# Designing a minibinder against FlgN

A lone phenylalanine stands at one end of a mostly helical site on FlgN, a flagellar protein from Alphaproteobacteria and the target for a 78-residue minibinder.

The target sequence, possibly one domain of the protein: MSLTIDAATARIVRELHASEATICDALVAASALMHSTALADSQFAEVPALKSQSALLHLNKMLSGLIEARGEALRAHSQLLDIGREMGATESPYCPPRNSLEAEQLQAA

The starting binder: SKSLKEILEEAEDLFEEASESDSGFVKIVGRAMSDFLDLLKRRREENGGDNEVINRVVRIVATGFIAVLRELLDDDDD

In silico complex, binder last:
Amino acid sequence: MSLTIDAATARIVRELHASEATICDALVAASALMHSTALADSQFAEVPALKSQSALLHLNKMLSGLIEARGEALRAHSQLLDIGREMGATESPYCPPRNSLEAEQLQAA
Amino acid sequence: SKSLKEILEEAEDLFEEASESDSGFVKIVGRAMSDFLDLLKRRREENGGDNEVINRVVRIVATGFIAVLRELLDDDDD
């Protein structure tokens, strides 16, 4: 049983790292495009202002979506770390309750 | 809504149109977008194509690039 869980955990950790790396690359590239679009708009009159404004709005929407995806990935990562700690806790889960044992030890101290 | 395959195909069509634009700015931006989306597609393939977060990222980026290029190419005659 633990072999299958360990393999699933390792795969999930790898997938989370790949997801976070991909989101980071996307954020870097989207930010660079936002910068370049705004710079070109300010320095060259090649693109009409209303078109560059619309492009910036679309890039902003894309950035918002990427930031939201990053938040979801970070929350999923945190939840899976919590699951990993719960499964890695090797005491018999809830037998007896840990609070009872810890309370006894604190009182003895 | 459109499948990820349909979105990527639309993006590729727009990248090709941007490469033939009279605007040097549109050519350069379109090429940068194409190269970056290719990088994301390779990351997706390296991870088996079934990572839903990566698929969502590729969709967000491709959709955003489509929207930008449609604005920039609107005045080019077909």

Every structure here is modelled, and every gain, loss or tie is computed rather than measured.

The binder lays its second and third helices along the site. Each trial edits the template, the best design so far. Residues belong to the binder unless marked as the target's or FlgN's.

## Trial 1: Phe25 to Tyr, Ile54 to Pro

Q: Phe25 packs against target Thr37, Ala40 and Val47, and Ile54 against target Ala18, Ser19 and Thr22. What do tyrosine and proline do in their places?

A: The pair is predicted to weaken binding greatly, and no reliable pose emerges. Proline may disrupt helix 3, or the tyrosine hydroxyl may fit poorly.

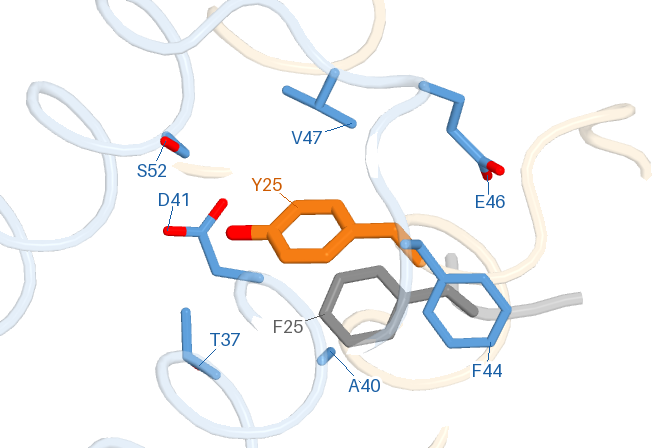
Phe25 to Tyr near target Thr37, Ala40 and Val47, with the old side chain gray, the new one orange and target residues blue. These views use one predicted model apiece and draw its polar contacts as dashes; the text goes by what most predictions agree on, which may be fewer bonds.

## Trial 2: Arg43 to Gln, Asn51 to Glu

Q: Arg43 forms a salt bridge with target Asp25, while Asn51 hydrogen-bonds to target Ser19 and the backbone of FlgN's Glu15. How do glutamine and glutamate fare?

A: Predicted binding weakens sharply, with no trustworthy pose. Glutamine cannot form the salt bridge, and glutamate might be repelled by target Glu15.

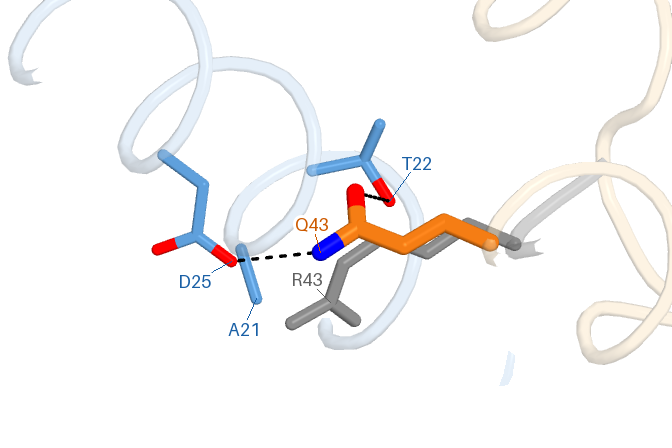
Arg43 to Gln beside target Thr22 and Asp25.

## Trial 3: Arg43 to Tyr, Asp74 to Glu

Q: What if tyrosine replaces the salt-bridging Arg43, and glutamate replaces Asp74, which grazes target Lys51?

A: This is predicted to weaken binding. Tyr43 packs against target Thr22 and Asp25 and hydrogen-bonds to the latter, while Glu74 makes no lasting contact. A neutral hydrogen bond may be a poor substitute for paired charges.

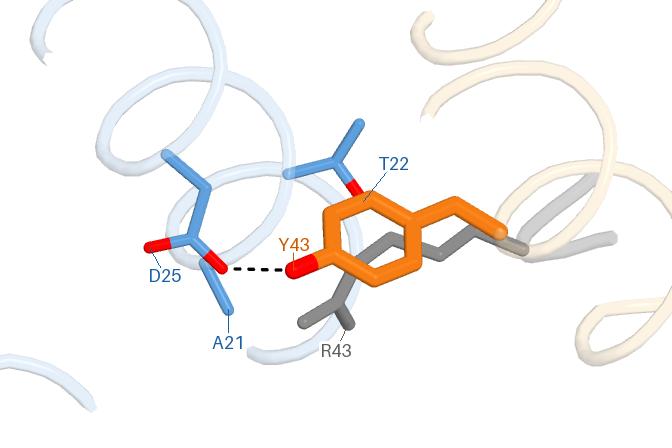
Arg43 to Tyr beside target Thr22 and Asp25.

## Trial 4: Val61 to Leu, Ala67 to Ser

Q: In helix 3, Val61 touches target Met62 and Leu66, and Ala67 touches target His58. What follows from a larger leucine and a polar serine?

A: Binding is expected to weaken. Both keep their partners, but Ile60 loses target Leu66 and Glu71 loses target Ser54. The extra bulk may nudge the helix out of place.

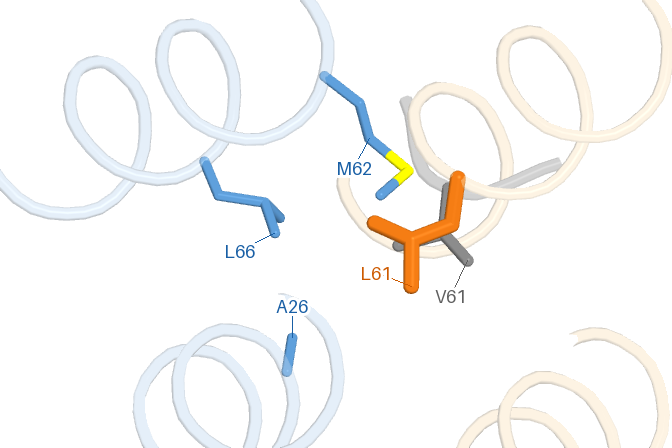
Val61 to Leu near target Met62 and Leu66.

## Trial 5: Phe36 to Asn, Glu71 to Gln

Q: Phe36 covers target Ala26 and Ala29, and Glu71 rests against target Ser54. What happens when asparagine and glutamine replace them?

A: The edits are predicted to weaken binding, and the pose is uncertain. A small polar amide probably covers the alanines poorly, though losing Glu71's charge could also matter.

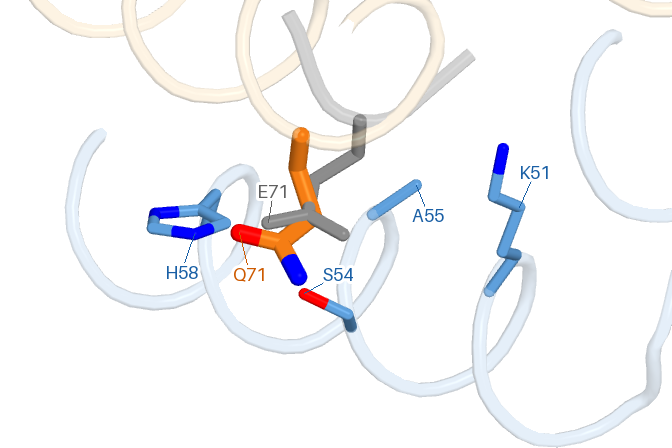
Glu71 to Gln near target Lys51, Ser54 and His58.

## Trial 6: Ala32 to Asp

Q: Ala32, in helix 2, has no stable contact with FlgN. What does aspartate do here?

A: It is predicted to strengthen binding, and Asp32 joins the template. It makes no stable contact either, so the contacts leave the gain unexplained.

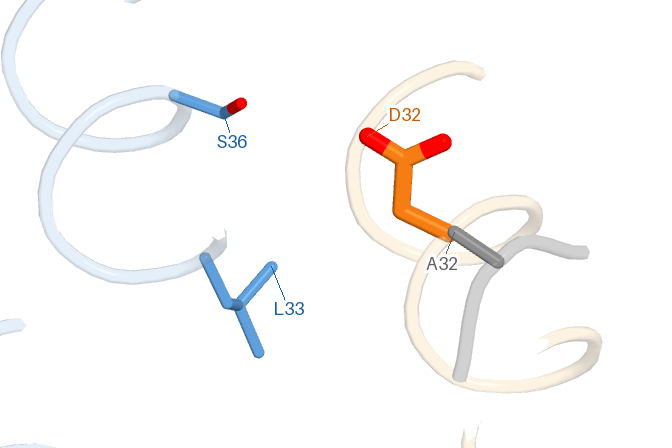
Ala32 to Asp near target Leu33 and Ser36.

## Trial 7: Leu40 to Ala, Asp76 to Gln

Q: Leu40 only brushes target Thr22, and Asp76 in the tail has no regular partner. How do alanine and glutamine compare?

A: Modelled binding weakens. Neither new residue holds a target contact. Leucine may support the neighbouring packing, but the contacts offer little explanation.

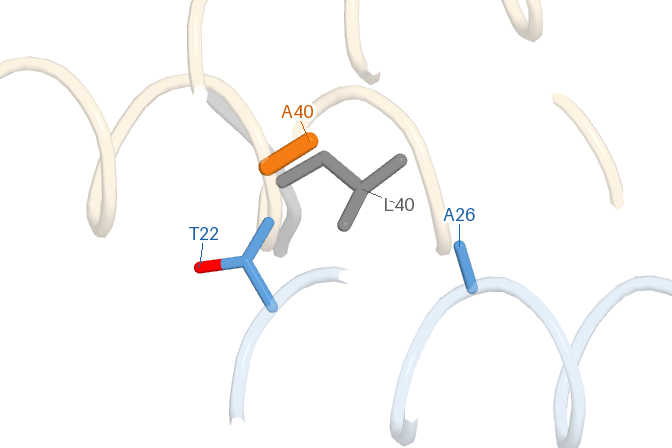
Leu40 to Ala near target Thr22 and Ala26.

## Trial 8: Gly24 to Asn, Gly49 to Asp

Q: Gly24 makes a backbone hydrogen bond to target Glu46, while Gly49 sits in a loop, free of FlgN. What comes of giving them asparagine and aspartate side chains?

A: The pair is predicted to strengthen binding, and both edits enter the template. Asn24 keeps the backbone bond, adds a hydrogen bond to target Glu46, and packs against it and target Phe44. Nearby, Val29 reaches target Thr37 and Asp32 hydrogen-bonds to target Ser36. Asp49 has no steady partner, so Asn24 is the likelier contributor, though it is not tested alone.

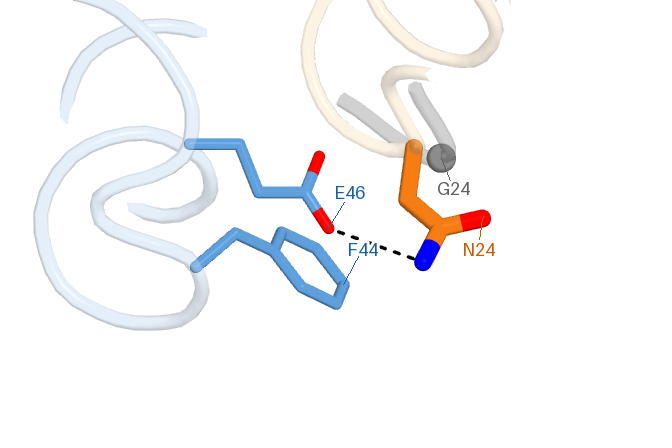
Gly24 to Asn beside target Phe44 and Glu46.

## Trial 9: Phe36 to Lys, Ile54 to Gln

Q: Phe36 now spans target Ala26, Ala29, Ala30 and Leu33, and Ile54 meets target Ala18 and Thr22. What do lysine and glutamine change?

A: Predicted binding becomes much weaker. Lys36 reaches only target Ala29, Gln54 trades packing for a hydrogen bond to target Thr22, and Asn24 loses its hydrogen bonds. These patches probably prefer nonpolar cover.

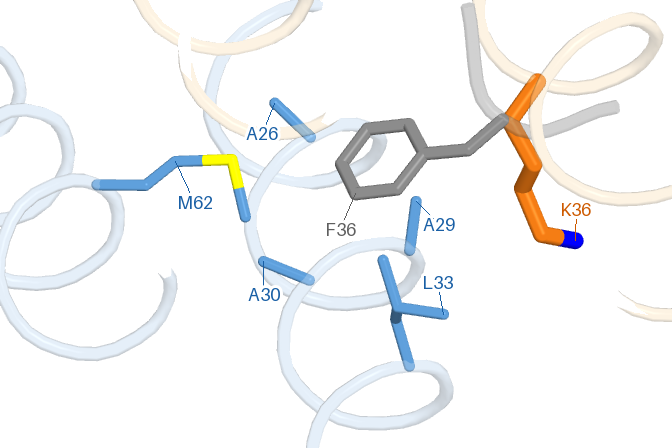
Phe36 to Lys near target Ala26, Ala29, Ala30 and Leu33.

## Trial 10: Met33 to Ile, Arg56 to Thr

Q: Met33 packs against target Leu33, and Arg56 forms a salt bridge with target Glu72. How do isoleucine and threonine perform?

A: Together they are predicted to weaken binding severely. Ile33 keeps its partner, but Thr56 loses contact, and Leu72 leaves target Lys51. The missing salt bridge is a plausible cause, although both new residues are also beta-branched, which can strain helices.

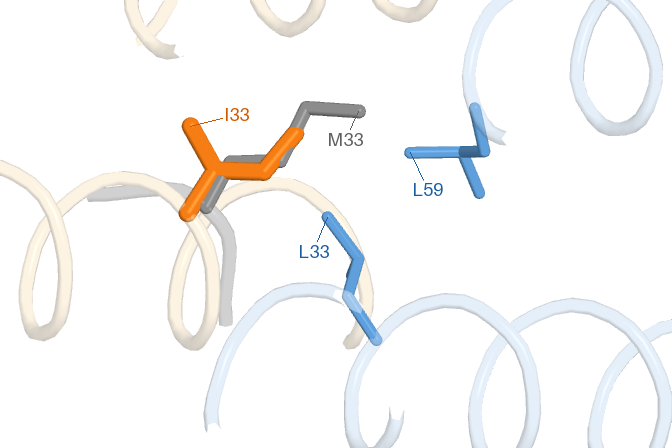
Met33 to Ile near target Leu33 and Leu59.

## Trial 11: Phe25 to Ala

Q: Phe25 nestles among target Thr37, Ala40, Asp41 and Val47, with its backbone bonded to target Glu46. What is the effect of alanine?

A: This single edit is predicted to weaken binding greatly. Only the backbone bond survives, and Asn24 loses its packing against target Phe44 and Glu46. The ring appears to anchor this end of the interface.

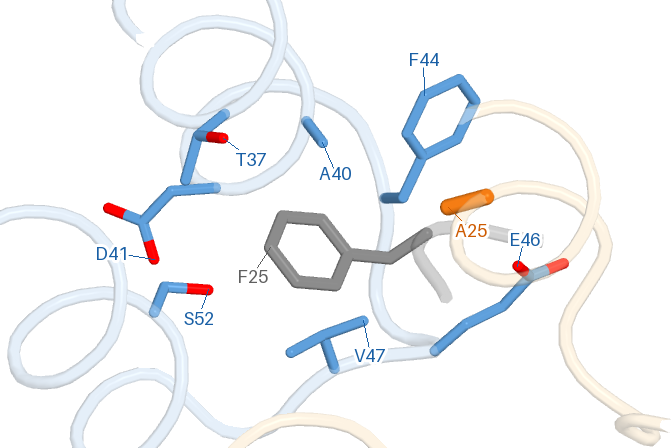
Phe25 to Ala among target Thr37, Ala40, Asp41 and Val47.

## Trial 12: Arg43 to Lys, Asn51 to His

Q: Arg43 touches target Thr22 and pairs with target Asp25, while Asn51 hydrogen-bonds to target Ser19. What results from lysine and histidine?

A: Predicted binding stays about level, and the template stands. Lys43 retains the salt bridge. His51 packs against target Glu15 and Ser19 and bonds to the former's backbone, perhaps offsetting packing lost by Leu40, Asn47 and Val57.

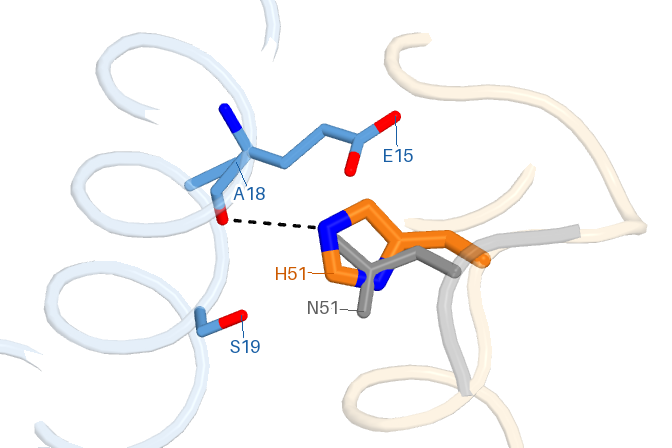
Asn51 to His near target Glu15, Ala18 and Ser19.

## Trial 13: Leu39 to Met, Arg43 to Lys

Q: Leu39 hardly reaches target Asp25, the salt-bridge partner of Arg43. What happens with methionine at 39 and lysine at 43?

A: The combination is predicted to strengthen binding and becomes the template. Both pack against target Asp25, and Lys43 keeps the salt bridge. Flexible methionine may reach where leucine cannot, although neither edit is tested alone.

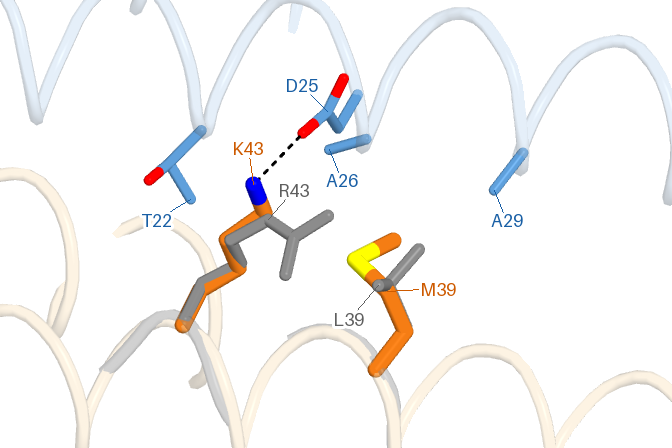
Arg43 to Lys and Leu39 to Met near target Thr22, Asp25 and Ala29.

## Trial 14: Val29 to Ile

Q: Val29 leans on target Thr37. What difference does the slightly larger isoleucine make?

A: Computed binding is essentially unchanged, so valine stays. Ile29 touches the same threonine, and its extra carbon finds no new partner.

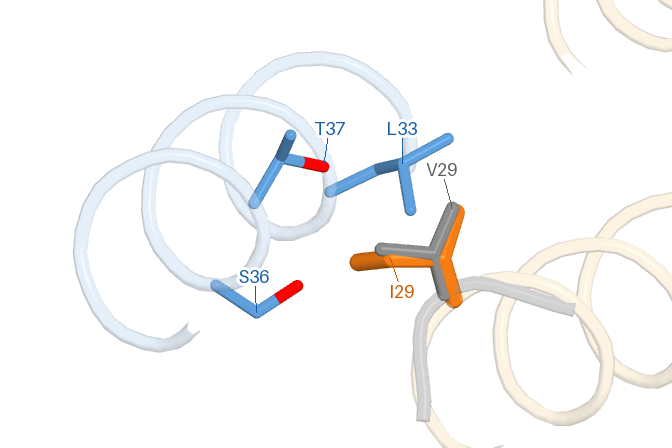
Val29 to Ile near target Leu33, Ser36 and Thr37.

## Trial 15: Ile7 to Leu, Asp75 to Leu

Q: Neither Ile7 in helix 1 nor Asp75 in the tail steadily touches FlgN. What if both become leucine?

A: Predicted binding barely moves, and neither edit is kept. Both leucines stay off the interface, which probably explains the tie. Asp74 swaps a backbone hydrogen bond to target Lys51 for a salt bridge.

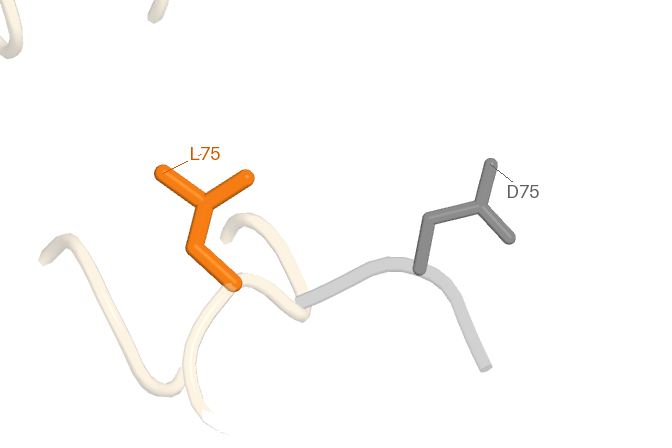
Asp75 to Leu, with the old binder overlaid on the new pose and no target residue near enough to draw.

## Trial 16: Ile28 to Asp, Phe36 to Leu

Q: Ile28 packs against target Phe44, and Phe36 against target Ala26, Ala29 and Ala30. How do aspartate and leucine fare?

A: They are expected to weaken binding. Asp28 and Asn24 both lose target Phe44, while Leu36 misses target Ala26. Reduced nonpolar cover at either spot could be responsible.

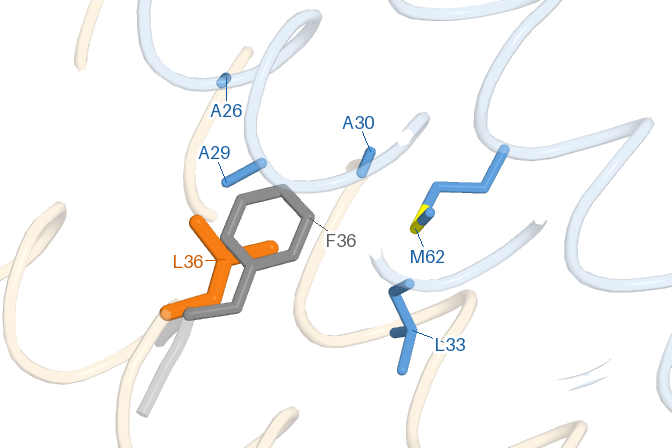
Phe36 to Leu near target Ala26, Ala29 and Ala30.

## Trial 17: Val68 to Thr

Q: Val68 contacts target Ala55, His58 and Leu59. What does threonine, similar in shape but polar, do here?

A: Predicted binding is about the same, and valine remains. Thr68 keeps only target Ala55, so the contacts do not explain the tie.

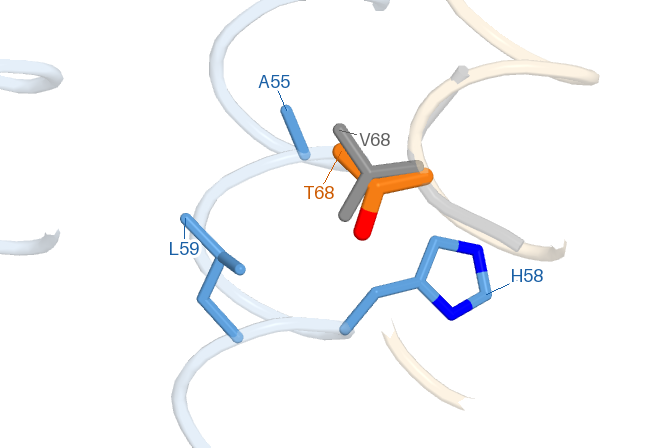
Val68 to Thr near target Ala55, His58 and Leu59.

## What FlgN wants from a binder

The best design comes from trial 13 and carries Gly24 to Asn, Ala32 to Asp, Leu39 to Met, Arg43 to Lys and Gly49 to Asp. It is predicted to bind far more strongly than the starting binder, with a confidently modelled interface.

Its sequence: SKSLKEILEEAEDLFEEASESDSNFVKIVGRDMSDFLDMLKRKREENGDDNEVINRVVRIVATGFIAVLRELLDDDDD

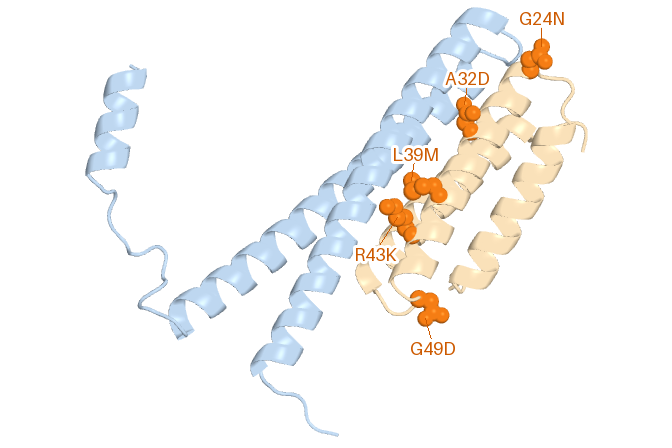
The final complex, with the target pale blue, the binder pale orange and side chains that differ from the start as orange spheres.

The predictions favor a nonpolar interface with polar contacts at its edges. The clearest anchor is Phe25, against target Thr37, Ala40, Asp41 and Val47. Asp32 also helps on its own, for unclear reasons.

Paired edits suggest keeping Phe36 over the target's alanines, Ile54 against target Ala18 and Thr22, and Ile28 against target Phe44. They also favor Asn24 beside target Glu46, Met39 and a positive residue at 43 beside target Asp25, and Arg56 opposite target Glu72. Ile60, Val61 and Phe65 cover the patch around target Met62, while positions 29 and 68 tolerate similarly shaped replacements.

The predictions argue against shrinking Phe25 and, less directly, against polar replacements for the main nonpolar contacts, extra bulk at 61, proline in helix 3 and removing either salt bridge.